Nanobody edits against a RelE/ParE family toxin: a residue-by-residue account

The site on this toxin asks a binder to do three things at once. It must satisfy a cluster of acidic side chains on a helix, cover a greasy patch beside them, and pair with the exposed backbone of a neighbouring strand. A surface that is only oily leaves the acids unanswered, and one that is only charged wastes the patch.

The target is a type II toxin-antitoxin system RelE/ParE family toxin from Pseudonocardiales; toxins of this family are normally held in check by a partner antitoxin. The binder is a nanobody. Every structure and every verdict on binding here was computed, not measured at the bench.

Target sequence: MYRVVTYPEASDQIDELPPHLLGDYARALDVLAAAPWDGPPHNANNPDAEVRRWLFGPLGVGQVLYLVLEREREVHVLRVVWLELPDD
Starting nanobody sequence: QVQLVESGGGLVQAGGSLRLSCAASGRTFSLLDFGWFRQAPGKEREIVGAIFSQDGSTYYADSVRGRVTISRDYAQNTVYLQMNSLKPEDTAVYYCAAHYQLAIYEVSKAEGWKYWGQGTQVTVSS

The predicted pose of the binder on its target:
């Protein structure tokens, strides 16, 4: 299991997560703690890079940008972003 | 925004027990790590203990190990600090703190925690 560490920018973003995405985000963190290398690299031109992405929520509207620190067995959450739905 | 409100402080005799509560507002309770800090007059704020959101594990400072227990109640969005065998040196203002998934090496550092309550006074008489 990897320990998840959430950075300040991501903390601000999590504060604003729509309620309907919170459960999907929590499940995404569980997956990243178990198998962080399963996420595709953030930059497809650098597929071995430790910076990776994980989609969450309906139609993949949410995205976690994270860093894998293999030696430390940590996953550092850098940003959490999502597509905003109108009027909701 | 996460808001934290401590309660349960007061005057207690040495050897007694006290349970502090930290009520958390907002919808992200299950994603937060929680810590308890205390600050005695003329001293720096110090860690008492923490509970981690990822696995529910706890950390306790050596000065209180074996005498305190941190727990949480997801139905009430509340974190508790149960303190037993209280000593006059435990007299302090106790603060609840929260942060999303804090690094383990930041746990004891007050500056690593983003959200803070206003504090509750605990006074242990001899």
């Amino acid at each position: 299991m990897y320990r998840v560490v959430t950075y300040p920018e991501a903390s601000d973003q999590i504060d604003e997560l729509p309620p309907h995405l919170l459960g999907d985000y929590a499940r995404a963190l569980d997956v990243l703690a178990a198998a962080p290398w399963d996420g595709p690299p953030h930059n497809a031109n650098n597929p071995d890079a430790e910076v990776r992405r994980w989609l969450f929520g309906p139609l993949g509207v949410g995205q976690v940008l994270y860093l894998v620190l293999e030696r430390e067995r940590e996953v550092h959450v850098l940003r959490v972003v999502w597509l905003e739905l109108p009027d909701d | 925004q996460v808001q934290l409100v401590e309660s349960g402080g007061g005057l207690v005799q040495a050897g007694g027990s006290l349970r502090l509560s930290c009520a958390a507002s907002g919808r992200t309770f299950s994603l937060l790590d929680f810590g308890w800090f205390r600050q005695a007059p003329g001293k720096e704020r110090e860690i008492v203990g923490a509970i981690f959101s990822q696995d529910g594990s706890t950390y306790y400072a050596d000065s209180v190990r074996g005498r305190v227990t941190i727990s949480r109640d997801y139905a009430q969005n509340t974190v508790y600090l149960q303190m037993n065998s209280l000593k006059p040196e435990d007299t302090a203002v106790y603060y609840c703190a929260a942060h999303y998934q804090l690094a383990i090496y930041e746990v004891s550092k007050a500056e690593g925690w983003k959200y803070w309550g206003q504090g509750t006074q605990v006074t242990v008489s001899s």

Residues are numbered sequentially along each chain as shown, not by an antibody scheme. On the target, Asp12, Asp15 and Glu16 supply the acids, Ile14, Leu22, Tyr25 and Ala26 much of the greasy surface, and Arg3 to Thr6 the strand. In the starting model, the nanobody's CDR1 placed Arg27 on the target's Pro19 and Leu22, and Leu31 on Tyr25 and Ala26. In CDR2, Gln54 bonded to the strand backbone. CDR3 did the rest, with Tyr100, Gln101, Ala103, Ile104, Lys114 and Tyr115 all touching the target. This design was the first baseline.

1. The first candidate carried Y105F and Y115D, both in CDR3. It ranked far lower than the baseline in the predictions. Tyr105 had no steady contact with the target, whereas Tyr115 had hydrogen-bonded to the target's Asp15. With both edits in place, the model no longer gave a dependable placement of the nanobody. A likely reason is charge: Asp115 would put a second acid near Asp15. The two edits were not separated, and the baseline stayed.

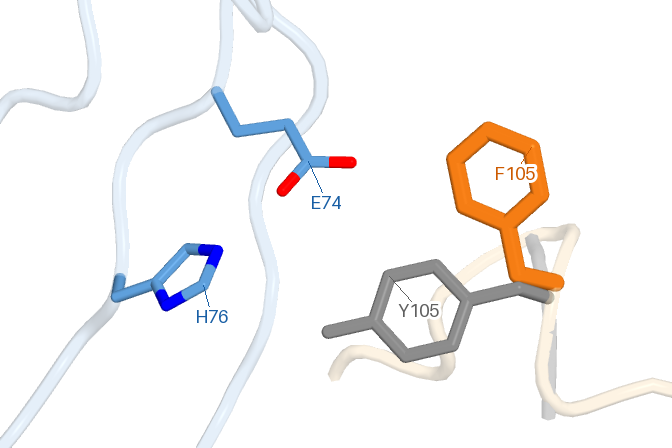
Y105F near the target's Glu74 and His76, with the old side chain gray, the new one orange and the target blue; the variant is laid onto the earlier design's pose. Only one of the repeated predictions is pictured each time, with dashes for its possible hydrogen bonds; the text goes by what most predictions agree on, which may be fewer bonds.

2. Next came L31A in CDR1 with F52Y in CDR2. Computed binding went down sharply. Leu31 had covered the target's Tyr25 and Ala26, while Phe52 only grazed Arg3. No reliable pose remained. Alanine offers much less greasy surface than leucine, which may explain part of the loss, though the share owed to F52Y is unknown. The baseline was unchanged.

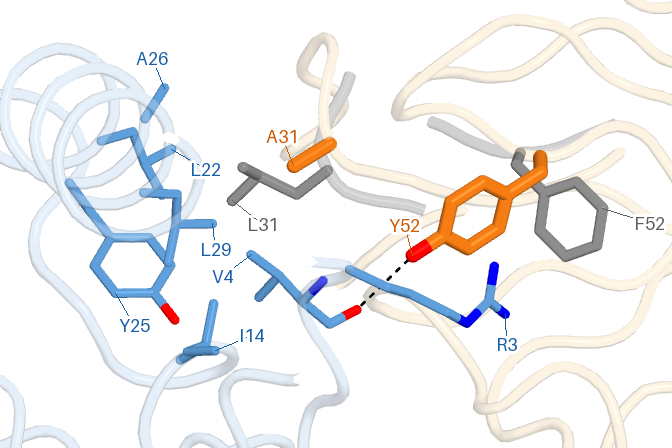
L31A and F52Y, with the target's Arg3, Leu22, Tyr25 and Ala26 among the residues drawn.

3. Two CDR3 edits, Q101T and Y105L, were combined in this candidate. The pair was predicted to be strongly damaging. Gln101 had rested on the target's Val4 and Val5 and bonded to Thr6 through both backbone and side chain; Tyr105 still had no steady partner. The modelled complex lost its definite arrangement. Threonine's shorter side chain may have reached the strand less well, but the pairing leaves that open. Neither edit was kept.

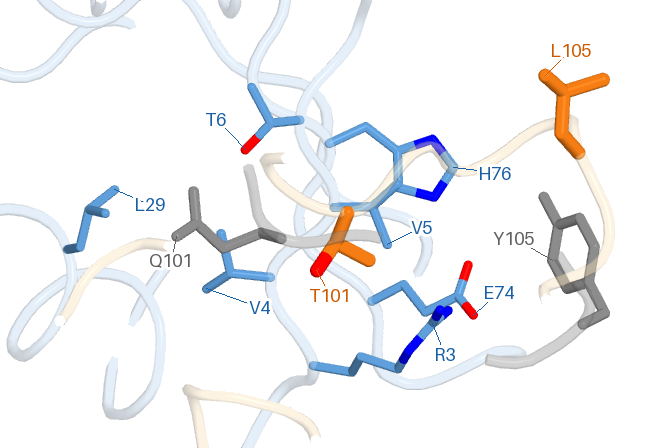
Q101T and Y105L, with the target's Val4, Val5, Thr6 and Glu74 among the residues drawn.

4. R27F, in CDR1, was tried alone. The predicted effect was negative and large. Arg27 had packed against the target's Pro19 and Leu22, a setting where an aromatic ring might seem at home, yet the model could not place the variant with confidence. Packing alone therefore does not account for the result. Loss of a positive charge beside an acidic surface is one possible reason. Arg27 remained in the baseline.

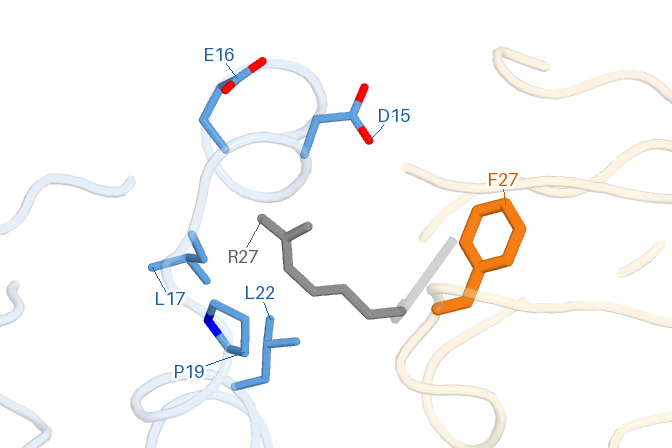
R27F, with the target's Glu16, Leu17, Pro19 and Leu22 among the residues drawn.

5. This candidate joined H99L to Q101Y in CDR3. It fell far below the baseline in computed ranking. His99 had made only glancing contact with the target's Thr6 and Ser11, while Gln101 held the strand at Val4, Val5 and Thr6. Afterwards no trustworthy interface could be read from the model. Tyrosine is much bulkier than glutamine and may have fitted poorly against the strand, although H99L could have contributed. Both edits were dropped.

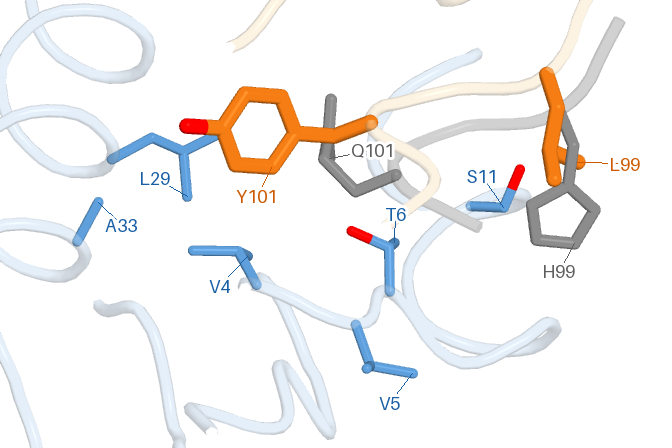
H99L and Q101Y, with the target's Val4, Val5, Thr6 and Ser11 among the residues drawn.

6. Y100K and Y115S, again in CDR3, were made together. Computed binding dropped by a large margin. Tyr100 had lain on the target's Thr6, Ser11, Ile14 and Asp15 and hydrogen-bonded to Asp15, which Tyr115 also did. The variant had no settled pose. Lysine could in principle attract the acid, but it has no aromatic ring to cover the mixed surface, a plausible cause of the loss. The edits cannot be judged apart, and the baseline held.

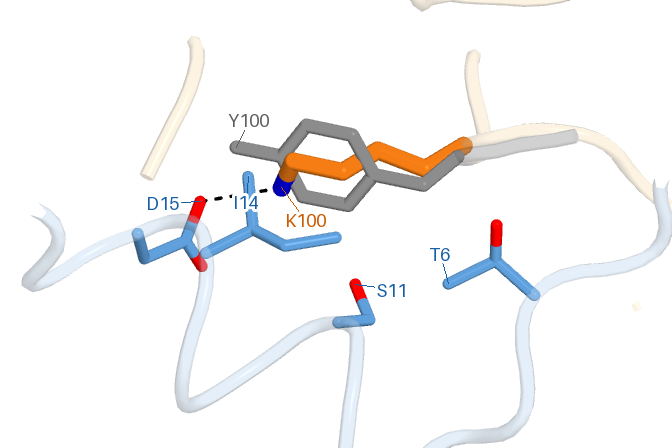
Y100K beside the target's Thr6, Ser11, Ile14 and Asp15.

7. Y100N tested the same CDR3 position by itself. The edit was predicted to be severely damaging. Asparagine can hydrogen-bond, but it is small and lacks the ring that had covered the target's Thr6, Ser11, Ile14 and Asp15. The prediction again failed to fix the nanobody in place. Since nothing else changed, the loss belongs to this edit, and missing aromatic bulk is the likeliest reason. Tyr100 stayed.

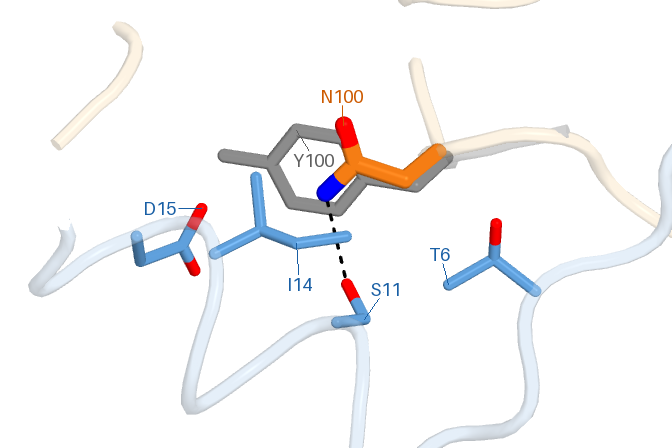
Y100N beside the target's Thr6, Ser11, Ile14 and Asp15.

8. Here Q101N was paired with I104Y in CDR3. The candidate ranked higher than the baseline in the predictions. Asn101 kept its packing on the target's Val4 and Val5 and its backbone pairing with Thr6, though the side-chain bond to Thr6 was absent from this model. Tyr104 covered the target's Arg3, as Ile104 had. These contacts do not explain the gain, nor show which edit brought it. Asn101 and Tyr104 were carried forward together.

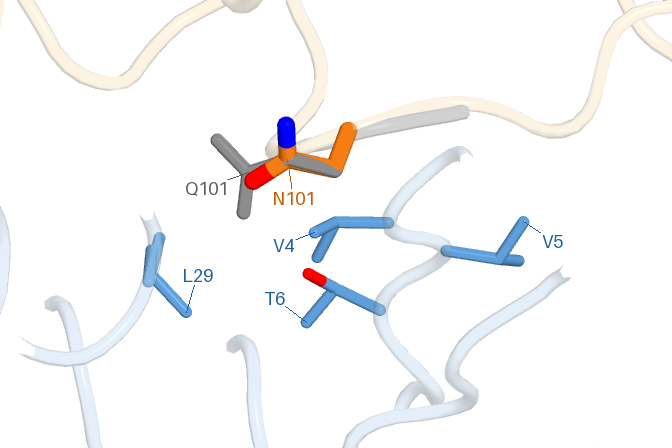
Q101N beside the target's Val4, Val5, Thr6 and Leu29.

9. K114R was a single edit in CDR3. It was predicted to be advantageous. Lys114 had formed salt bridges with the target's Asp12 and Asp15; Arg114 kept both and added packing on Ser11. Arginine holds the same positive charge on a larger side-chain end, which may let it cover more of this acidic corner. Arg114 joined the baseline.

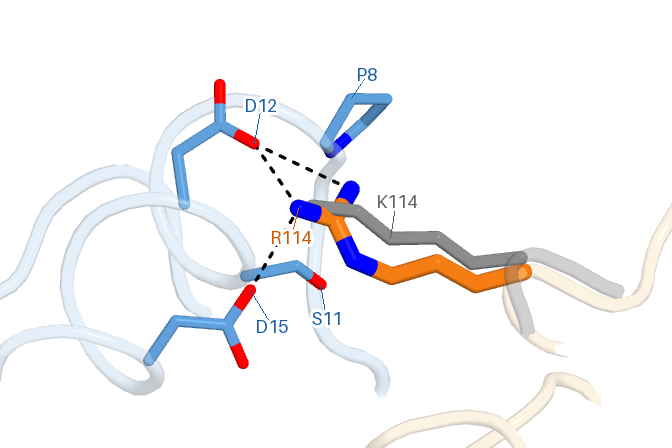
K114R beside the target's Pro8, Ser11, Asp12 and Asp15.

10. Y104L revisited a CDR3 position already altered in the baseline. The edit was predicted to be tolerated, with computed binding about level. Tyr104 had both packed on the target's Arg3 and hydrogen-bonded to it; Leu104 kept only the packing. The bond therefore seems to have added little to the prediction, perhaps because greasy cover of Arg3's long side chain was enough. With no gain to bank, Tyr104 stayed.

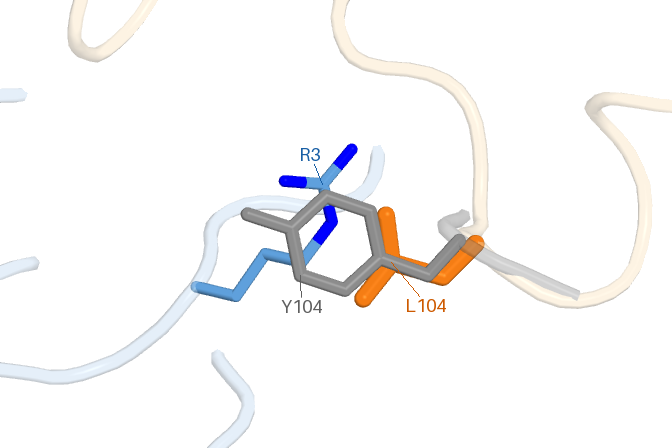
Y104L beside the target's Arg3.

11. R27V was made alone in CDR1. The predicted effect was strongly negative. In the current baseline, Arg27 bonded to the backbone of the target's Leu17 as well as packing on Pro19 and Leu22. Val27 kept no steady contact with the target at all. Valine is short and uncharged, so it probably could not replace either role. Arg27 was retained.

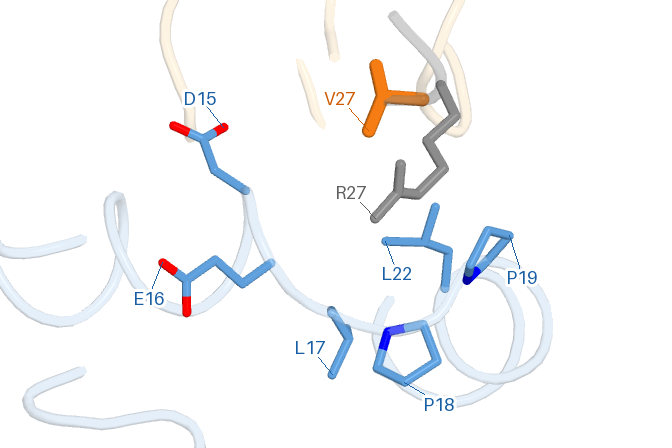
R27V, with the target's Leu17, Pro18, Pro19 and Leu22 among the residues drawn.

12. Q54L in CDR2 was combined with L102W in CDR3. The candidate ranked far lower by computation. Gln54 had bonded to the backbone of the target's Tyr2 and Val4 while lying against Arg3 and Val4; Leu102 had only brushed Arg3. The model lost any clear placement. Leucine's side chain cannot hydrogen-bond, which would leave the strand backbone unsatisfied, but the bulky Trp102 may also have done harm. The baseline stood.

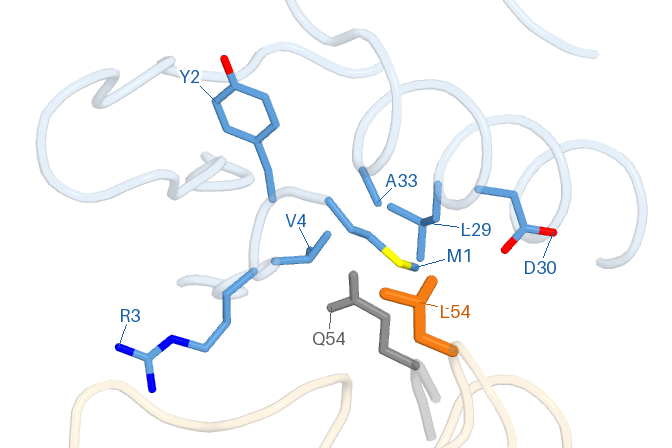
Q54L, with the target's Tyr2, Arg3, Val4 and Leu29 among the residues drawn.

13. L31Y in CDR1 and L102I in CDR3 were tested together. Computed binding went down heavily. Tyr31 packed on the target's Leu22 and Ala26, giving up Tyr25, while Ile102 gained a backbone hydrogen bond to Arg3. With contacts swapped rather than stripped away, the interface does not explain so large a drop. Nor can it be assigned to either edit. Leu31 and Leu102 stayed.

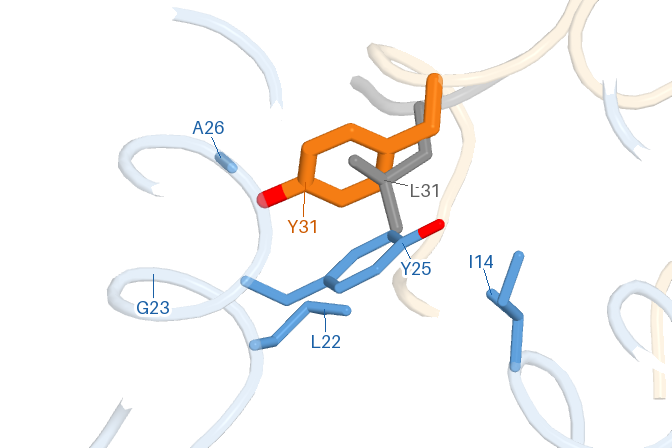
L31Y, with the target's Leu22, Tyr25 and Ala26 among the residues drawn.

14. R27Y in CDR1 accompanied Y100R in CDR3. The pair was predicted to be highly damaging. Arg27 had served the target's Leu17, Pro19 and Leu22, and Tyr100 had covered Thr6, Ser11, Ile14 and Asp15. No dependable pose survived. Arg100 brought a positive charge towards Asp15 but no aromatic ring, which may have mattered more; the part played by R27Y is unresolved. Neither edit was adopted.

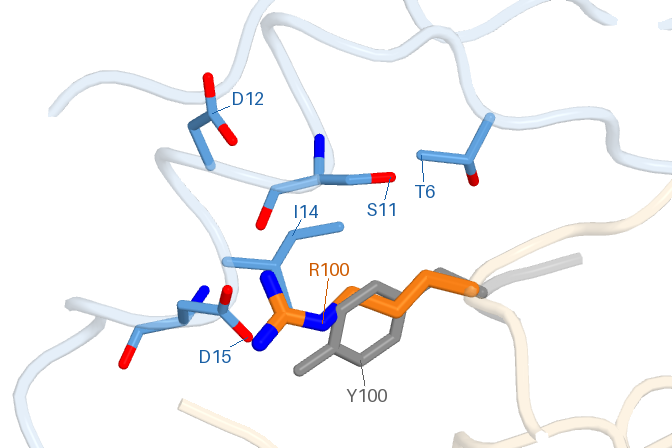
Y100R near the target's Ser11, Asp12, Ile14 and Asp15, among the residues drawn, with the variant laid onto the earlier design's pose.

15. This candidate held Y100W and R114F, both in CDR3. It ranked far below the baseline in the predictions. Tyr100 had combined broad packing with a bond to the target's Asp15, and Arg114 had bridged Asp12 and Asp15. The variant could not be placed reliably. Phenylalanine has no charge with which to answer those acids, a likely contributor, while the effect of Trp100 remains untested by itself. The baseline was unaltered.

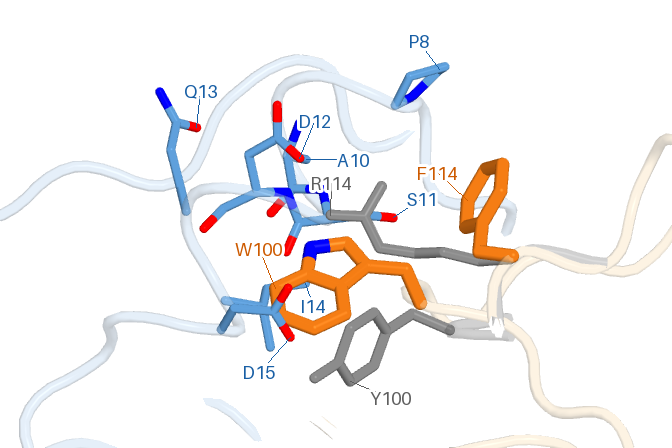
Y100W and R114F near the target's Ser11, Asp12, Ile14 and Asp15, among the residues drawn, with the variant laid onto the earlier design's pose.

16. N101Q, which restored the starting residue, was joined to Y104N in CDR3. Computed binding went down, plainly but not drastically. Gln101 showed the same contacts as Asn101 with the target's Val4, Val5 and Thr6, and Asn104 still packed on and bonded to Arg3. The listed contacts give no reason for the decline, and the edits were not separated. Asn101 and Tyr104 stayed.

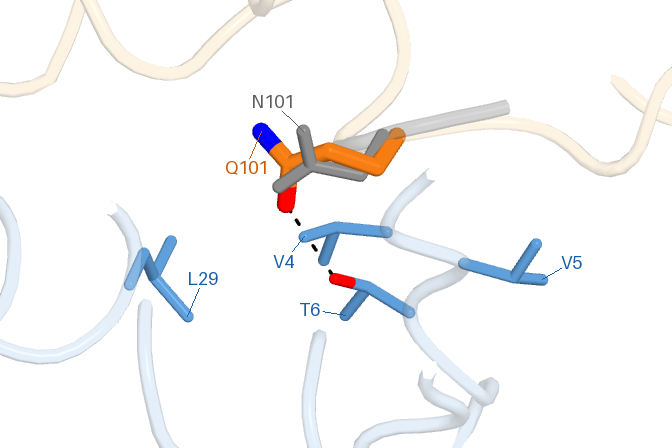
N101Q beside the target's Val4, Val5, Thr6 and Leu29.

17. Y100F removed only the hydroxyl of the CDR3 tyrosine. The edit was predicted to be damaging, though less so than Y100N. Phe100 still covered the target's Thr6, Ser11 and Ile14, and its backbone bonded to Thr6, but contact with Asp15 was gone. Arg27 also lost its packing on Leu22. The missing polar group near Asp15 probably accounts for some of the decline. Tyr100 stayed.

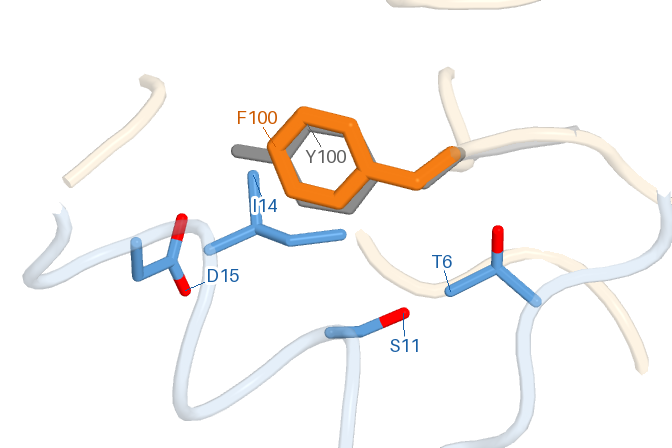
Y100F beside the target's Thr6, Ser11, Ile14 and Asp15.

18. Y104H and A110P were introduced together in CDR3. The candidate ranked higher than the baseline by computation. His104 packed on the target's Arg3 without the hydrogen bond Tyr104 had made, and position 110 had no steady target contact before or after. The contacts therefore leave the gain unexplained. Proline does restrict a backbone, so a steadier loop is possible, but the edits were not separated. His104 and Pro110 both entered the baseline.

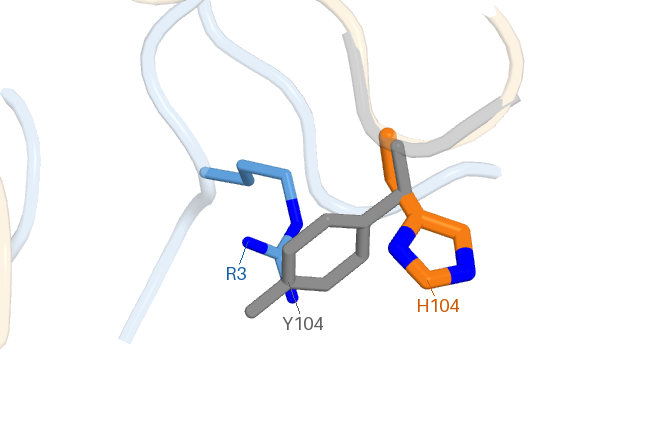
Y104H beside the target's Arg3.

19. R27Q in CDR1 was paired with A103V in CDR3. The predicted effect was negative and large. Gln27 kept its packing on the target's Pro19 but lost both the bond to Leu17's backbone and the cover of Leu22. Val103 packed on Val5, just as Ala103 had. Glutamine is shorter than arginine and uncharged, which may explain the weaker hold, though A103V cannot be cleared. The baseline was left as it was.

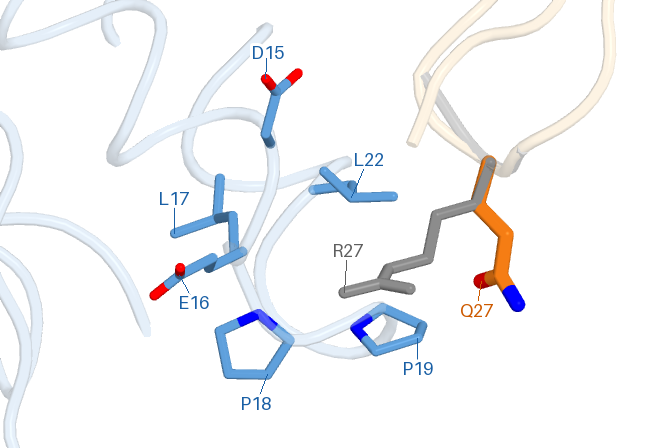
R27Q, with the target's Leu17, Pro18, Pro19 and Leu22 among the residues drawn.

The overall best was the baseline formed with Y104H and A110P. It differed from the starting design by Q101N, I104H, A110P and K114R, and ranked far higher in the predictions, with a confidently modelled interface.

Final nanobody sequence: QVQLVESGGGLVQAGGSLRLSCAASGRTFSLLDFGWFRQAPGKEREIVGAIFSQDGSTYYADSVRGRVTISRDYAQNTVYLQMNSLKPEDTAVYYCAAHYNLAHYEVSKPEGWRYWGQGTQVTVSS

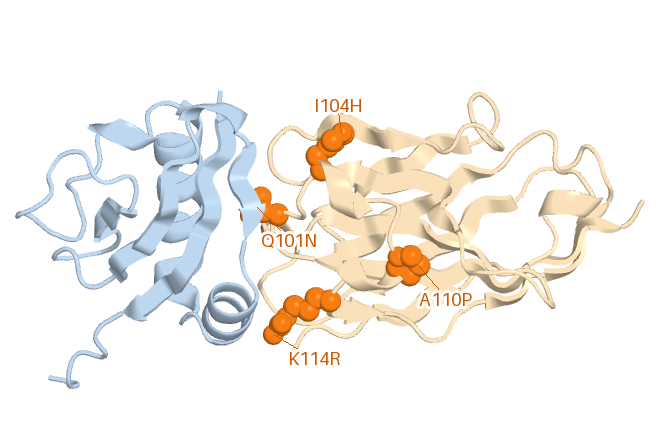
The whole final complex, with the target pale blue, the nanobody pale orange and the side chains that differ from the start shown as orange spheres.

What the predictions favored for this target was a nanobody that met each part of the site with a different kind of side chain. At position 100 they favored tyrosine, whose ring covered the target's Thr6, Ser11 and Ile14 while its polar group served Asp15. Phenylalanine cost less than asparagine, which suggests that the ring carried much of the value and the hydroxyl added to it. Lysine, arginine and tryptophan also fared badly there, but only alongside other edits.

At position 27 they favored arginine. Phenylalanine and valine each failed alone, and tyrosine and glutamine failed in company, so neither greasy packing nor polarity seemed a sufficient substitute. At 114 a positive charge suited the target's Asp12 and Asp15, with arginine preferred to lysine; an uncharged residue there looks risky, on the evidence of one paired edit.

Along the strand, asparagine at 101 appeared in the best design, but its advantage over glutamine was never isolated. Threonine and tyrosine there came with heavy losses, also in pairs. Gln54, Leu31 and Tyr115 are best kept for now, since every candidate that changed them fell sharply, always with a second edit present. Position 104 looked more forgiving: tyrosine and leucine were level, and histidine came with a gain shared with A110P.

The main things to avoid, on these predictions, are trading away the ring at 100 or the arginine at 27, and adding acid near the target's Asp15. Testing Q101N, Y104H and A110P one at a time would settle much of what remains uncertain in the model, and only experiment could show whether any of these designs binds.